# Shaping a minibinder against proline dehydrogenase

A glutamate on one strand of proline dehydrogenase offers a binder two things at once: a backbone to pair with and a negative charge to meet. Here we follow a 69-residue minibinder at that site, one change at a time. All structures and binding effects described are computed, and none has been measured.

Target sequence: MKAALTQPLNALREWAANRPELQALCTLYGELAQAGTQRLLLGPTGERNTWTLLPRERVLCIADDEQDALTQLAAVLAVGSQVLWPDDALHRQLVKALPSAVSERIQLAKAENITAQPFDAVIFHGDSDQLRALCEAVAARDGAIVSVQGFARGESNILLERLYIERSLSVNTAAAGGNASLMTIG

Starting binder: GLRLEEPNLIADPKKYSRAEIRLMARLHADEIAEKLGDVERYLVVVNVYDKDGLYIAEVEIFRDKEALQ

Backbone model:
């Protein structure tokens, strides 16, 4: 059953009634996304373990045509993150045309300042020189590292798993005599 | 009060599955929790980053011996 975080995606899919490729992407991304998923995991006696997928907060989405901008939007809404778009003619016209349930998830920012805005993931469609320049600008930022996914125009194989983090919580755990050797240290 | 421990773990998702990374992070959290053994109330948060520094996961252990009654 879809979580409440998919309502903006449903609104986008309905808005796209005459755009069968976008409708199909909304359905596919909705099926692939696990926004708000929380599971109770089995653990040792006296322990409650929960596992949660948390969407990253805001995704910078860069595209120079309507199809790619809407593909990016569908992916981000499917995960339940907020969208950051450049404030240009393309994106302003889209925001005006979109239903309020969708446009409420979108922030516009001026292109000259956009890589200084808060975001924790990037999806880009365009050519490789533009992608390289974006990656360099994103890497030059202070603070946490941000994942950038780059695509050629028209591609739609966005990795939704890069738009989540995993959170595991154990409560009332008995003292565990676990081995201290971790496979990743070294 | 609450004793808080927030170590970091680096894990390469090209070498390990999500389940493997979660297990490795849990084992690290358990090791720290064992060292806290007589502490009445604690939270251990293992923050997991990939080799490029991207934050990808967290594993938390919360224990409150008064709440276990």
């Amino acid at each position: 059953m879809k979580a409440a975080l998919t309502q903006p995606l449903n609104a986008l899919r309905e808005w796209a009634a005459n755009r069968p490729e976008l409708q199909a992407l909304c359905t596919l991304y909705g099926e692939l996304a696990q926004a708000g998923t929380q599971r109770l995991l089995l653990g040792p006696t006296g322990e409650r373990n929960t596992w949660t997928l948390l969407p990253r907060e805001r995704v910078l989405c860069i595209a120079d045509d309507e199809q790619d901008a809407l593909t990016q939007l569908a992916a981000v809404l499917a995960v339940g993150s907020q969208v950051l778009w450049p404030d240009d003619a393309l994106h302003r016209q889209l925001v005006k045309a979109l239903p309020s349930a969708v446009s409420e998830r979108i922030q516009l920012a001026k292109a000259e300042n956009i890589t200084a805005q808060p975001f924790d993931a990037v999806i880009f469609h365009g050519d490789s020189d533009q992608l390289r320049a974006l990656c360099e600008a994103v890497a030059a930022r202070d603070g946490a590292i941000v994942s950038v996914q780059g695509f050629a125009r028209g591609e739609s194989n966005i990795l939704l798993e890069r738009l989540y983090i995993e959170r595991s919580l154990s409560v009332n755990t008995a003292a565990a005599g676990g081995n201290a050797s971790l496979m990743t240290i070294g | 009060g609450l004793r808080l421990e927030e170590p970091n773990l680096i894990a390469d998702p090209k070498k390990y599955s999500r389940a493997e990374i979660r297990l490795m992070a849990r084992l690290h959290a358990d090791e720290i929790a064992e060292k806290l053994g007589d502490v009445e109330r604690y939270l251990v948060v293992v923050n997991v980053y990939d080799k490029d520094g991207l934050y990808i996961a967290e594993v938390e252990i919360f224990r409150d011996k008064e709440a276990l009654q």

That glutamate is the target's Glu166. The binder's fourth strand pairs with the target's backbone from Glu166 to Asn172, while its first helix presents arginines to the target's Glu166 and Glu47.

## 1. Ala57→Arg

The binder's Ala57, on the pairing strand, rests against the target's Glu166. Would Ala57→Arg be expected to raise or lower binding relative to the start?

Lower it, most likely. No reliable binding arrangement emerges. Although arginine complements the glutamate's charge, it may be too bulky for this spot.

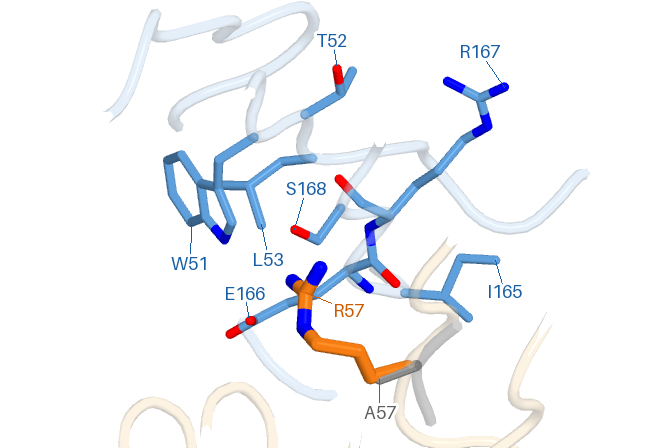
Ala57→Arg near the target's Trp51, Glu166 and Ser168, with the old side chain gray, the new one orange and target residues blue. The close-ups each come from a single predicted structure, whose polar contacts are dashed; some don't hold up in repeat predictions, and the text doesn't count them.

## 2. Ile56→Lys

Next door, the binder's Ile56 makes a backbone hydrogen bond with the target's Glu166. Does the Ile56→Lys variant improve predicted binding?

No, predicted binding declines, and the binder's placement becomes uncertain. Lysine has the same backbone atoms, so the loss may lie in isoleucine's shape and strong preference for strands.

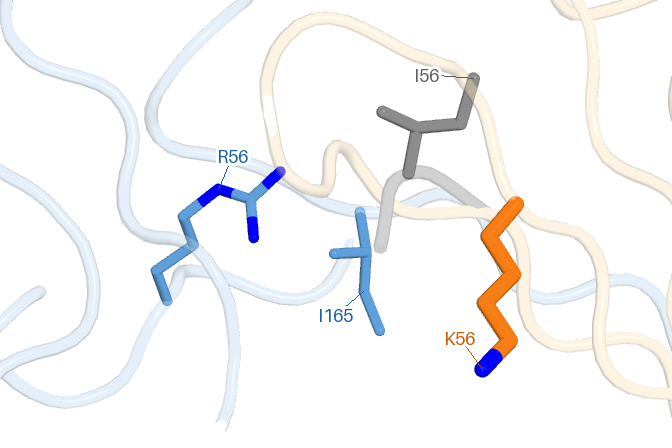
Ile56→Lys beside the target's Arg56 and Ile165.

## 3. Leu54→Phe

Leu54, in a binder loop, lies against the target's Arg56 and Ser147. Weaker or stronger: the binder with Leu54→Phe?

Weaker, by prediction, with no dependable placement on the target. The rigid aromatic ring may not fit where leucine does.

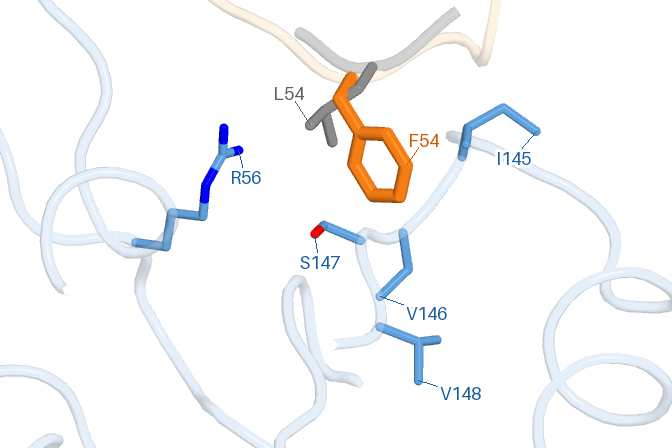
Leu54→Phe among the target's Arg56, Ile145 and Ser147.

## 4. Arg18→Gln

From the binder's first helix, Arg18 leans on the target's Glu166 and forms a salt bridge with it. Should we expect Arg18→Gln to raise or lower binding?

Lower it, most likely. The complex is no longer well defined. Neutral glutamine gives up the salt bridge and apparently supplies no adequate substitute.

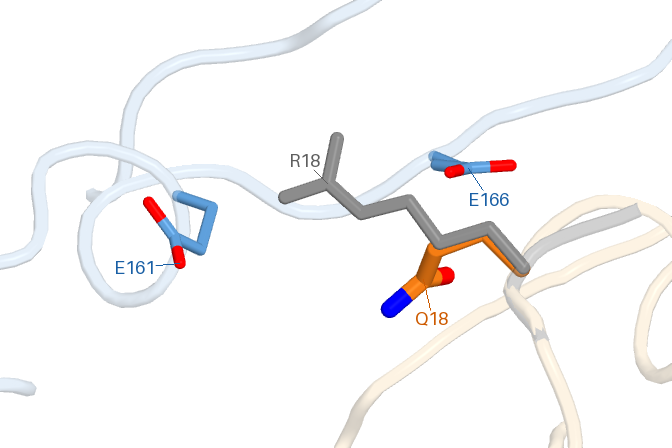
Arg18→Gln near the target's Glu161 and Glu166.

## 5. Arg18→His

The binder therefore keeps Arg18 and its bridge to the target's Glu166. Is predicted binding improved in the Arg18→His variant?

No, it is predicted to be on a par. The binder shifts, and histidine hydrogen-bonds to Glu166, suggesting that a well-placed hydrogen bond can stand in for the salt bridge. The start remains the best design so far.

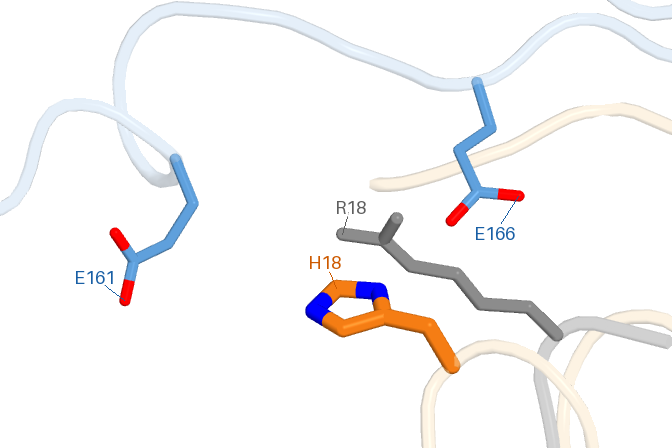
Arg18→His near the target's Glu161 and Glu166.

## 6. Glu58→Arg

Glu58, on the binder's strand, pairs with the backbone of the target's Glu166 and Ser168, and lies against Arg167 in a salt bridge. Is binding weaker or stronger with Glu58→Arg?

Far stronger, in the prediction, and the change is carried forward. Arg58 keeps the backbone bonds and still lies against Arg167, now positive beside positive. These contacts do not explain the gain, but the binder also shifts, which may improve its fit elsewhere.

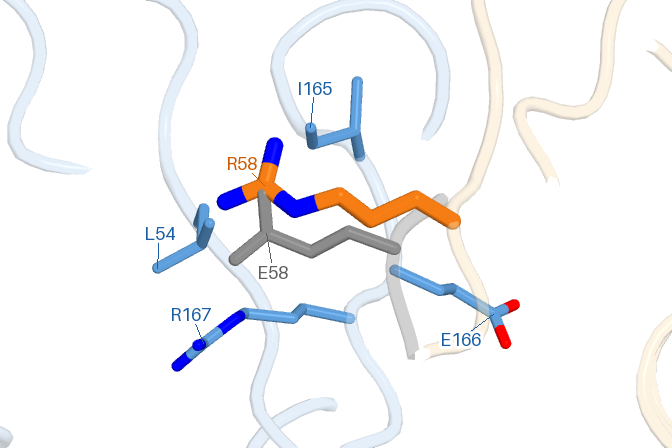
Glu58→Arg with the target's Leu54, Ile165, Glu166 and Arg167.

## 7. Arg26→Lys

Arg26, on the binder's first helix, forms a salt bridge with the target's Glu47. Relative to the best design so far, would Arg26→Lys raise or lower binding?

Neither; binding is expected to stay about the same. Lysine keeps the bridge, and the binder's Gly53 gains a backbone hydrogen bond with the target's Ile145. Either positive side chain seems to serve, and Arg26 stays.

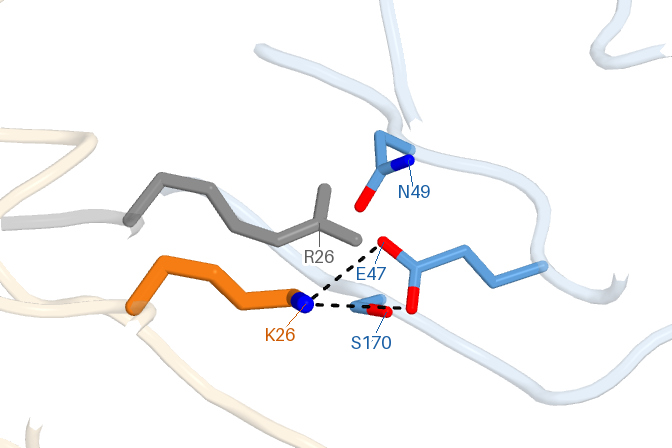
Arg26→Lys near the target's Glu47, Asn49 and Ser170.

## 8. Glu34→Met

Farther along that helix, Glu34 has no lasting contact with the target. Does the Glu34→Met variant improve predicted binding?

Yes, predicted binding improves, and the change is kept. Methionine finds no steady partner either, while the binder's Leu54 and Leu68 lose their packing against the target's Ser147 and Ala174, respectively. The contacts leave this gain unexplained.

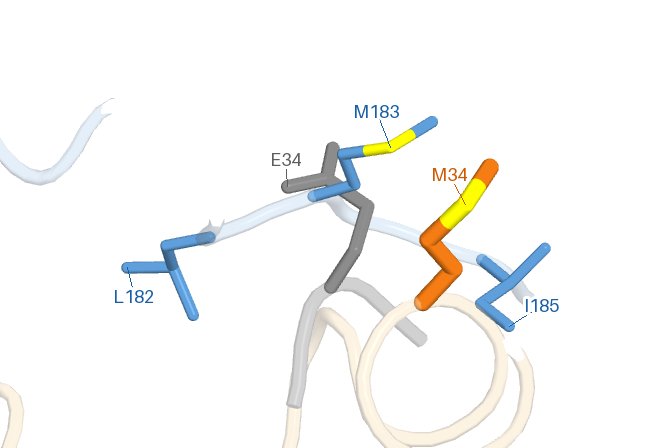
Glu34→Met shown with the target's Leu182, Met183 and Ile185.

## 9. Arg58→Ile

The binder's Arg58 pairs with the target's backbone and sits against the like-charged Arg167. Weaker or stronger: the binder with Arg58→Ile?

Much weaker, as modelled. Isoleucine preserves the backbone bonds and packing, but the binder shifts. Its Arg63 loses a salt bridge to the target's Glu47 and hydrogen bonds to Ser170. New contacts from binder Arg26 to Ser170 and binder Leu54 to Ser147 apparently cannot compensate. Arg58 may help by favoring a position in which Arg63 engages.

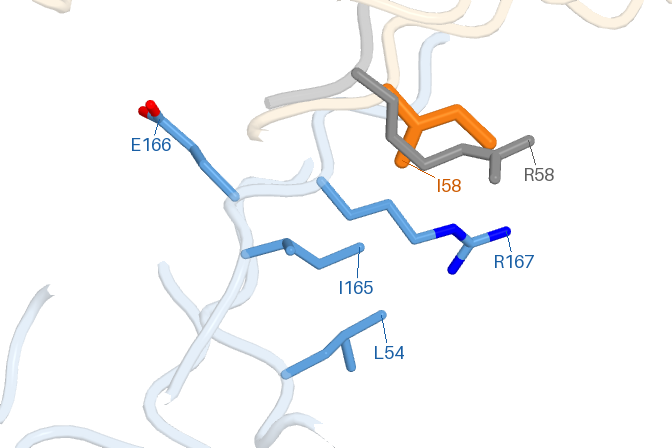
Arg58→Ile with the target's Leu54, Ile165, Glu166 and Arg167.

## 10. Ile61→Lys

Ile61, on the binder's strand, only grazes the target's Ser170. Would Ile61→Lys be expected to raise or lower binding?

Lower it sharply, most likely. No convincing complex forms. So slight a contact hardly accounts for this, but isoleucine may support the strand or the binder's fold in a way that charged lysine cannot.

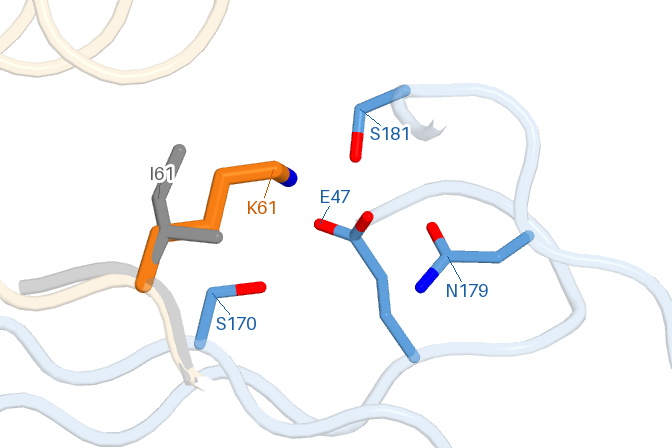
Ile61→Lys with the target's Glu47, Ser170, Asn179 and Ser181.

## 11. Leu68→Asp

In a loop near the binder's end, Leu68 rests on the target's Asn172. Does Leu68→Asp improve on the best design so far?

No, predicted binding declines steeply. The binder sits in a different orientation, with aspartate just brushing Asn172. A short, charged side chain probably cannot replace leucine's packing surface.

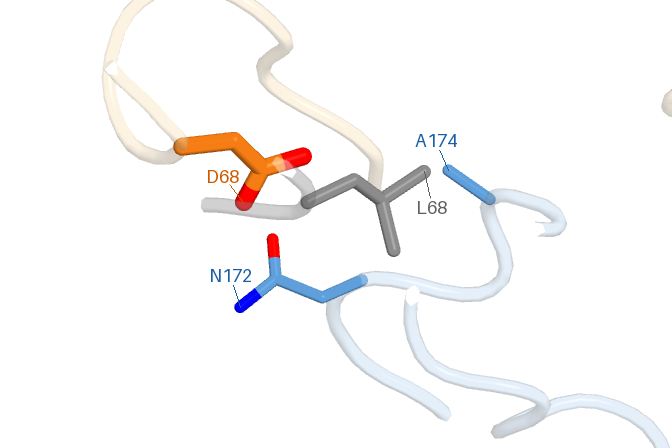
Leu68→Asp near the target's Asn172 and Ala174.

## 12. Leu54→Ile

The binder's loop residue Leu54 now only skims the target's Arg56, Ile145 and Ser147. Weaker or stronger with Leu54→Ile?

Stronger, by prediction, so this becomes the best design so far. Isoleucine settles against Ile145 and Ser147. It is the same size as leucine but branches nearer the backbone, which seems to suit this surface better than either leucine or the larger phenylalanine.

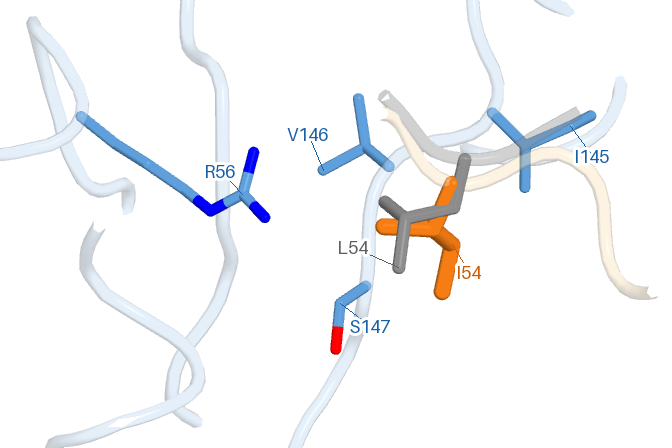
Leu54→Ile among the target's Arg56, Ile145 and Ser147.

## 13. Arg22→Val

Arg22, on the binder's first helix, lies across the target's Trp51 and Ser168 and forms a salt bridge with Glu166. Would you expect Arg22→Val to raise or lower binding?

Lower it greatly, the prediction says, leaving the binder with no clear placement. Valine has neither arginine's reach nor its charge, so packing and salt bridge are probably lost together. It is also less at home in a helix.

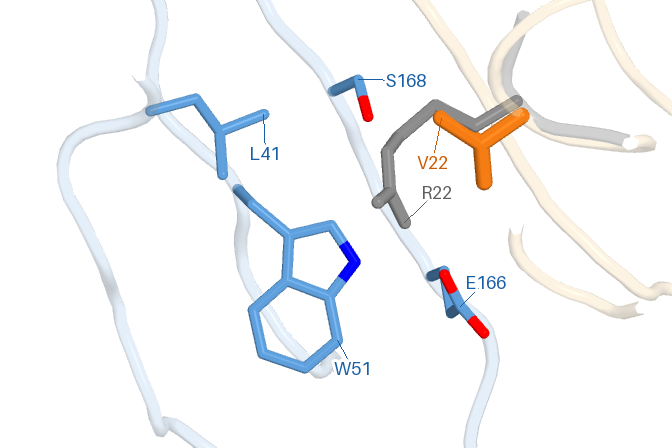
Arg22→Val with the target's Leu41, Trp51, Glu166 and Ser168.

## 14. Arg63→Lys

The binder's strand residue Arg63 bridges to the target's Glu47, hydrogen-bonds to the backbone and side chain of Ser170, and rests on Asn172. Does the Arg63→Lys variant bind better?

No, computed binding declines. Lysine retains only the packing on Asn172, and the binder's Arg26 trades a hydrogen bond with the target's Asn49 for one with Ser170. Charge alone seems insufficient, probably because arginine's forked tip can hold several partners at once.

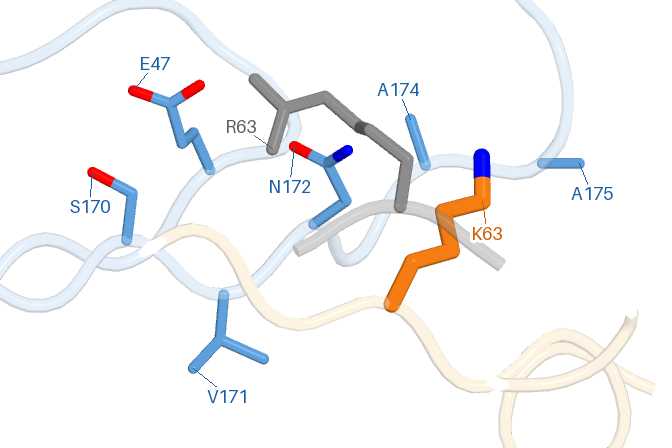
Arg63→Lys near the target's Glu47, Ser170 and Asn172.

## 15. Arg18→Pro

Back on the binder's helix, Arg18 still touches the target's Glu166 and pairs with its charge. Weaker or stronger: the binder with Arg18→Pro?

Far weaker, as predicted, and no trustworthy complex appears. Proline cannot donate a hydrogen bond as arginine and histidine do here, and its ring may also disturb the helix.

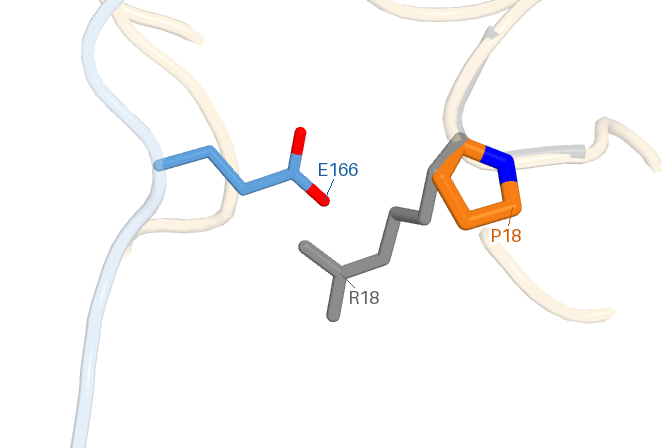
Arg18→Pro beside the target's Glu166.

## 16. Ile56→Leu

The binder's Ile56 still pairs its backbone with the target's Glu166. Would Ile56→Leu be expected to raise or lower binding?

Lower it, most likely, and by a lot. The binder cannot be placed with confidence. Leucine matches isoleucine in size and hydrophobicity, but like lysine it lacks a branch at the first side-chain carbon. That branch may be what steadies this stretch of strand.

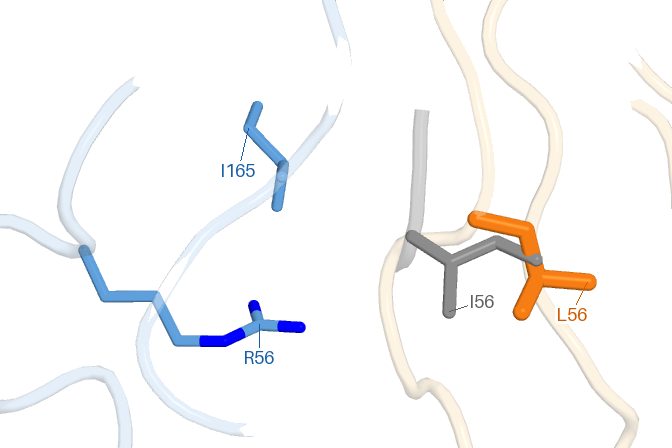
Ile56→Leu beside the target's Arg56 and Ile165.

## 17. Gly53→Val

Gly53, in the loop leading into the binder's pairing strand, makes glancing contact with the target's Ile145. Is binding improved with Gly53→Val?

No, predicted binding falls heavily, and the bound arrangement is unresolved. Glycine allows backbone angles that valine resists, so the change may distort the loop or crowd the target.

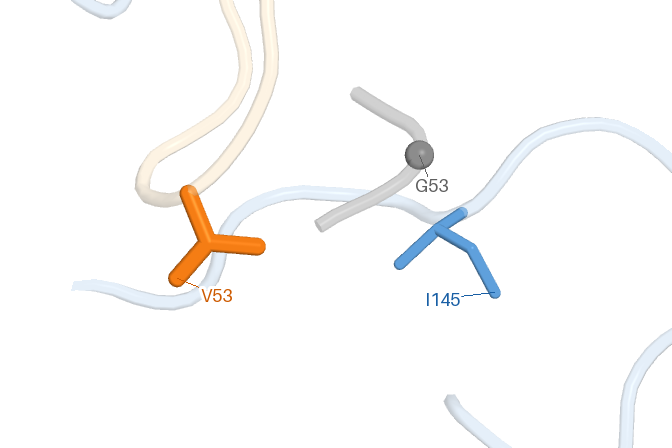
Gly53→Val beside the target's Ile145.

## 18. Arg58→Glu

The binder's Arg58 remains paired with the target's strand, close to the positive Arg167. Weaker or stronger: the binder with Arg58→Glu, which restores the starting residue?

Weaker, in the prediction. Glutamate keeps the backbone bonds, regains the salt bridge, and packs against the target's Ile165 and Arg167. The binder shifts, and its Arg22, Arg26 and Val59 gain contacts with the target's Leu40, Ser170 and Trp51, respectively. Yet, as with isoleucine here, its Arg63 lets go of Glu47 and Ser170, a loss that plausibly outweighs those gains.

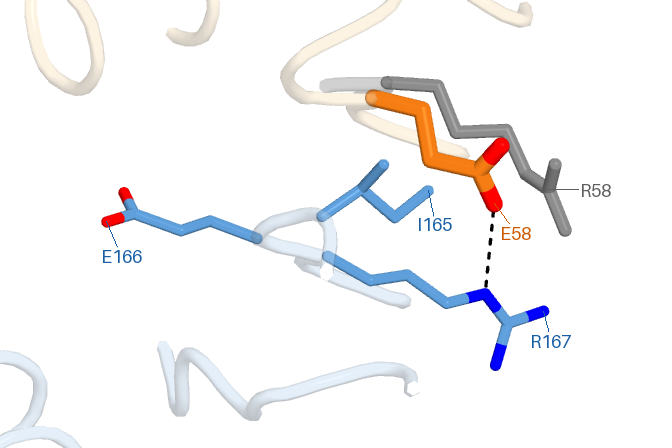
Arg58→Glu with the target's Ile165, Glu166 and Arg167.

## What this target wants from a binder

The best design overall carries Glu58→Arg, Glu34→Met and Leu54→Ile, and is predicted to bind far better than the start, with a confidently modelled interface.

Final binder: GLRLEEPNLIADPKKYSRAEIRLMARLHADEIAMKLGDVERYLVVVNVYDKDGIYIARVEIFRDKEALQ

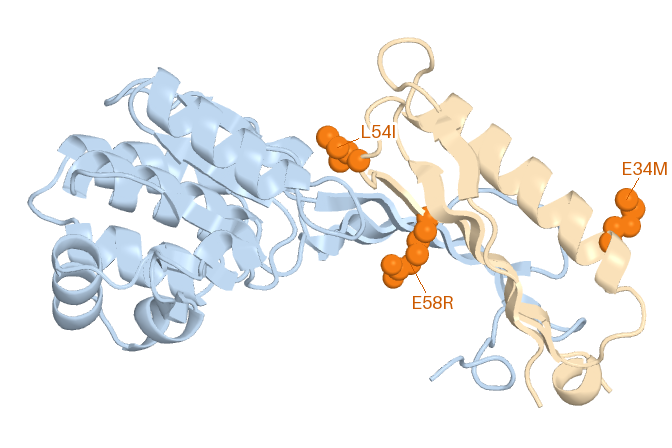
The final complex, with the target pale blue, the binder pale orange and the side chains that differ from the start as orange spheres.

The predictions favor a binder strand whose positions 56, 58, 60 and 62 pair with the backbone of the target's Glu166, Ser168 and Ser170. Along it they prefer isoleucine at 56 and 61, a small residue at 57, and arginine at 63 to reach the target's Glu47 and Ser170. Arginine is also preferred at 58 despite the neighboring positive charge, possibly because it helps Arg63 engage.

On the binder's helix, they favor partners for the target's glutamates: arginine or histidine at 18 and arginine at 22 for Glu166, and arginine or lysine at 26 for Glu47. Methionine is favored at 34 for no evident reason. In the loops, they prefer glycine at 53, isoleucine at 54 and leucine at 68.

The predictions argue against extra bulk at binder positions 53, 54 and 57, charge in place of the hydrophobic residues at 56, 61 and 68, glutamine or proline at 18, and valine at 22. Even swaps between close relatives, such as Ile56→Leu and Arg63→Lys, can cost predicted binding, so each change is best judged across the whole interface.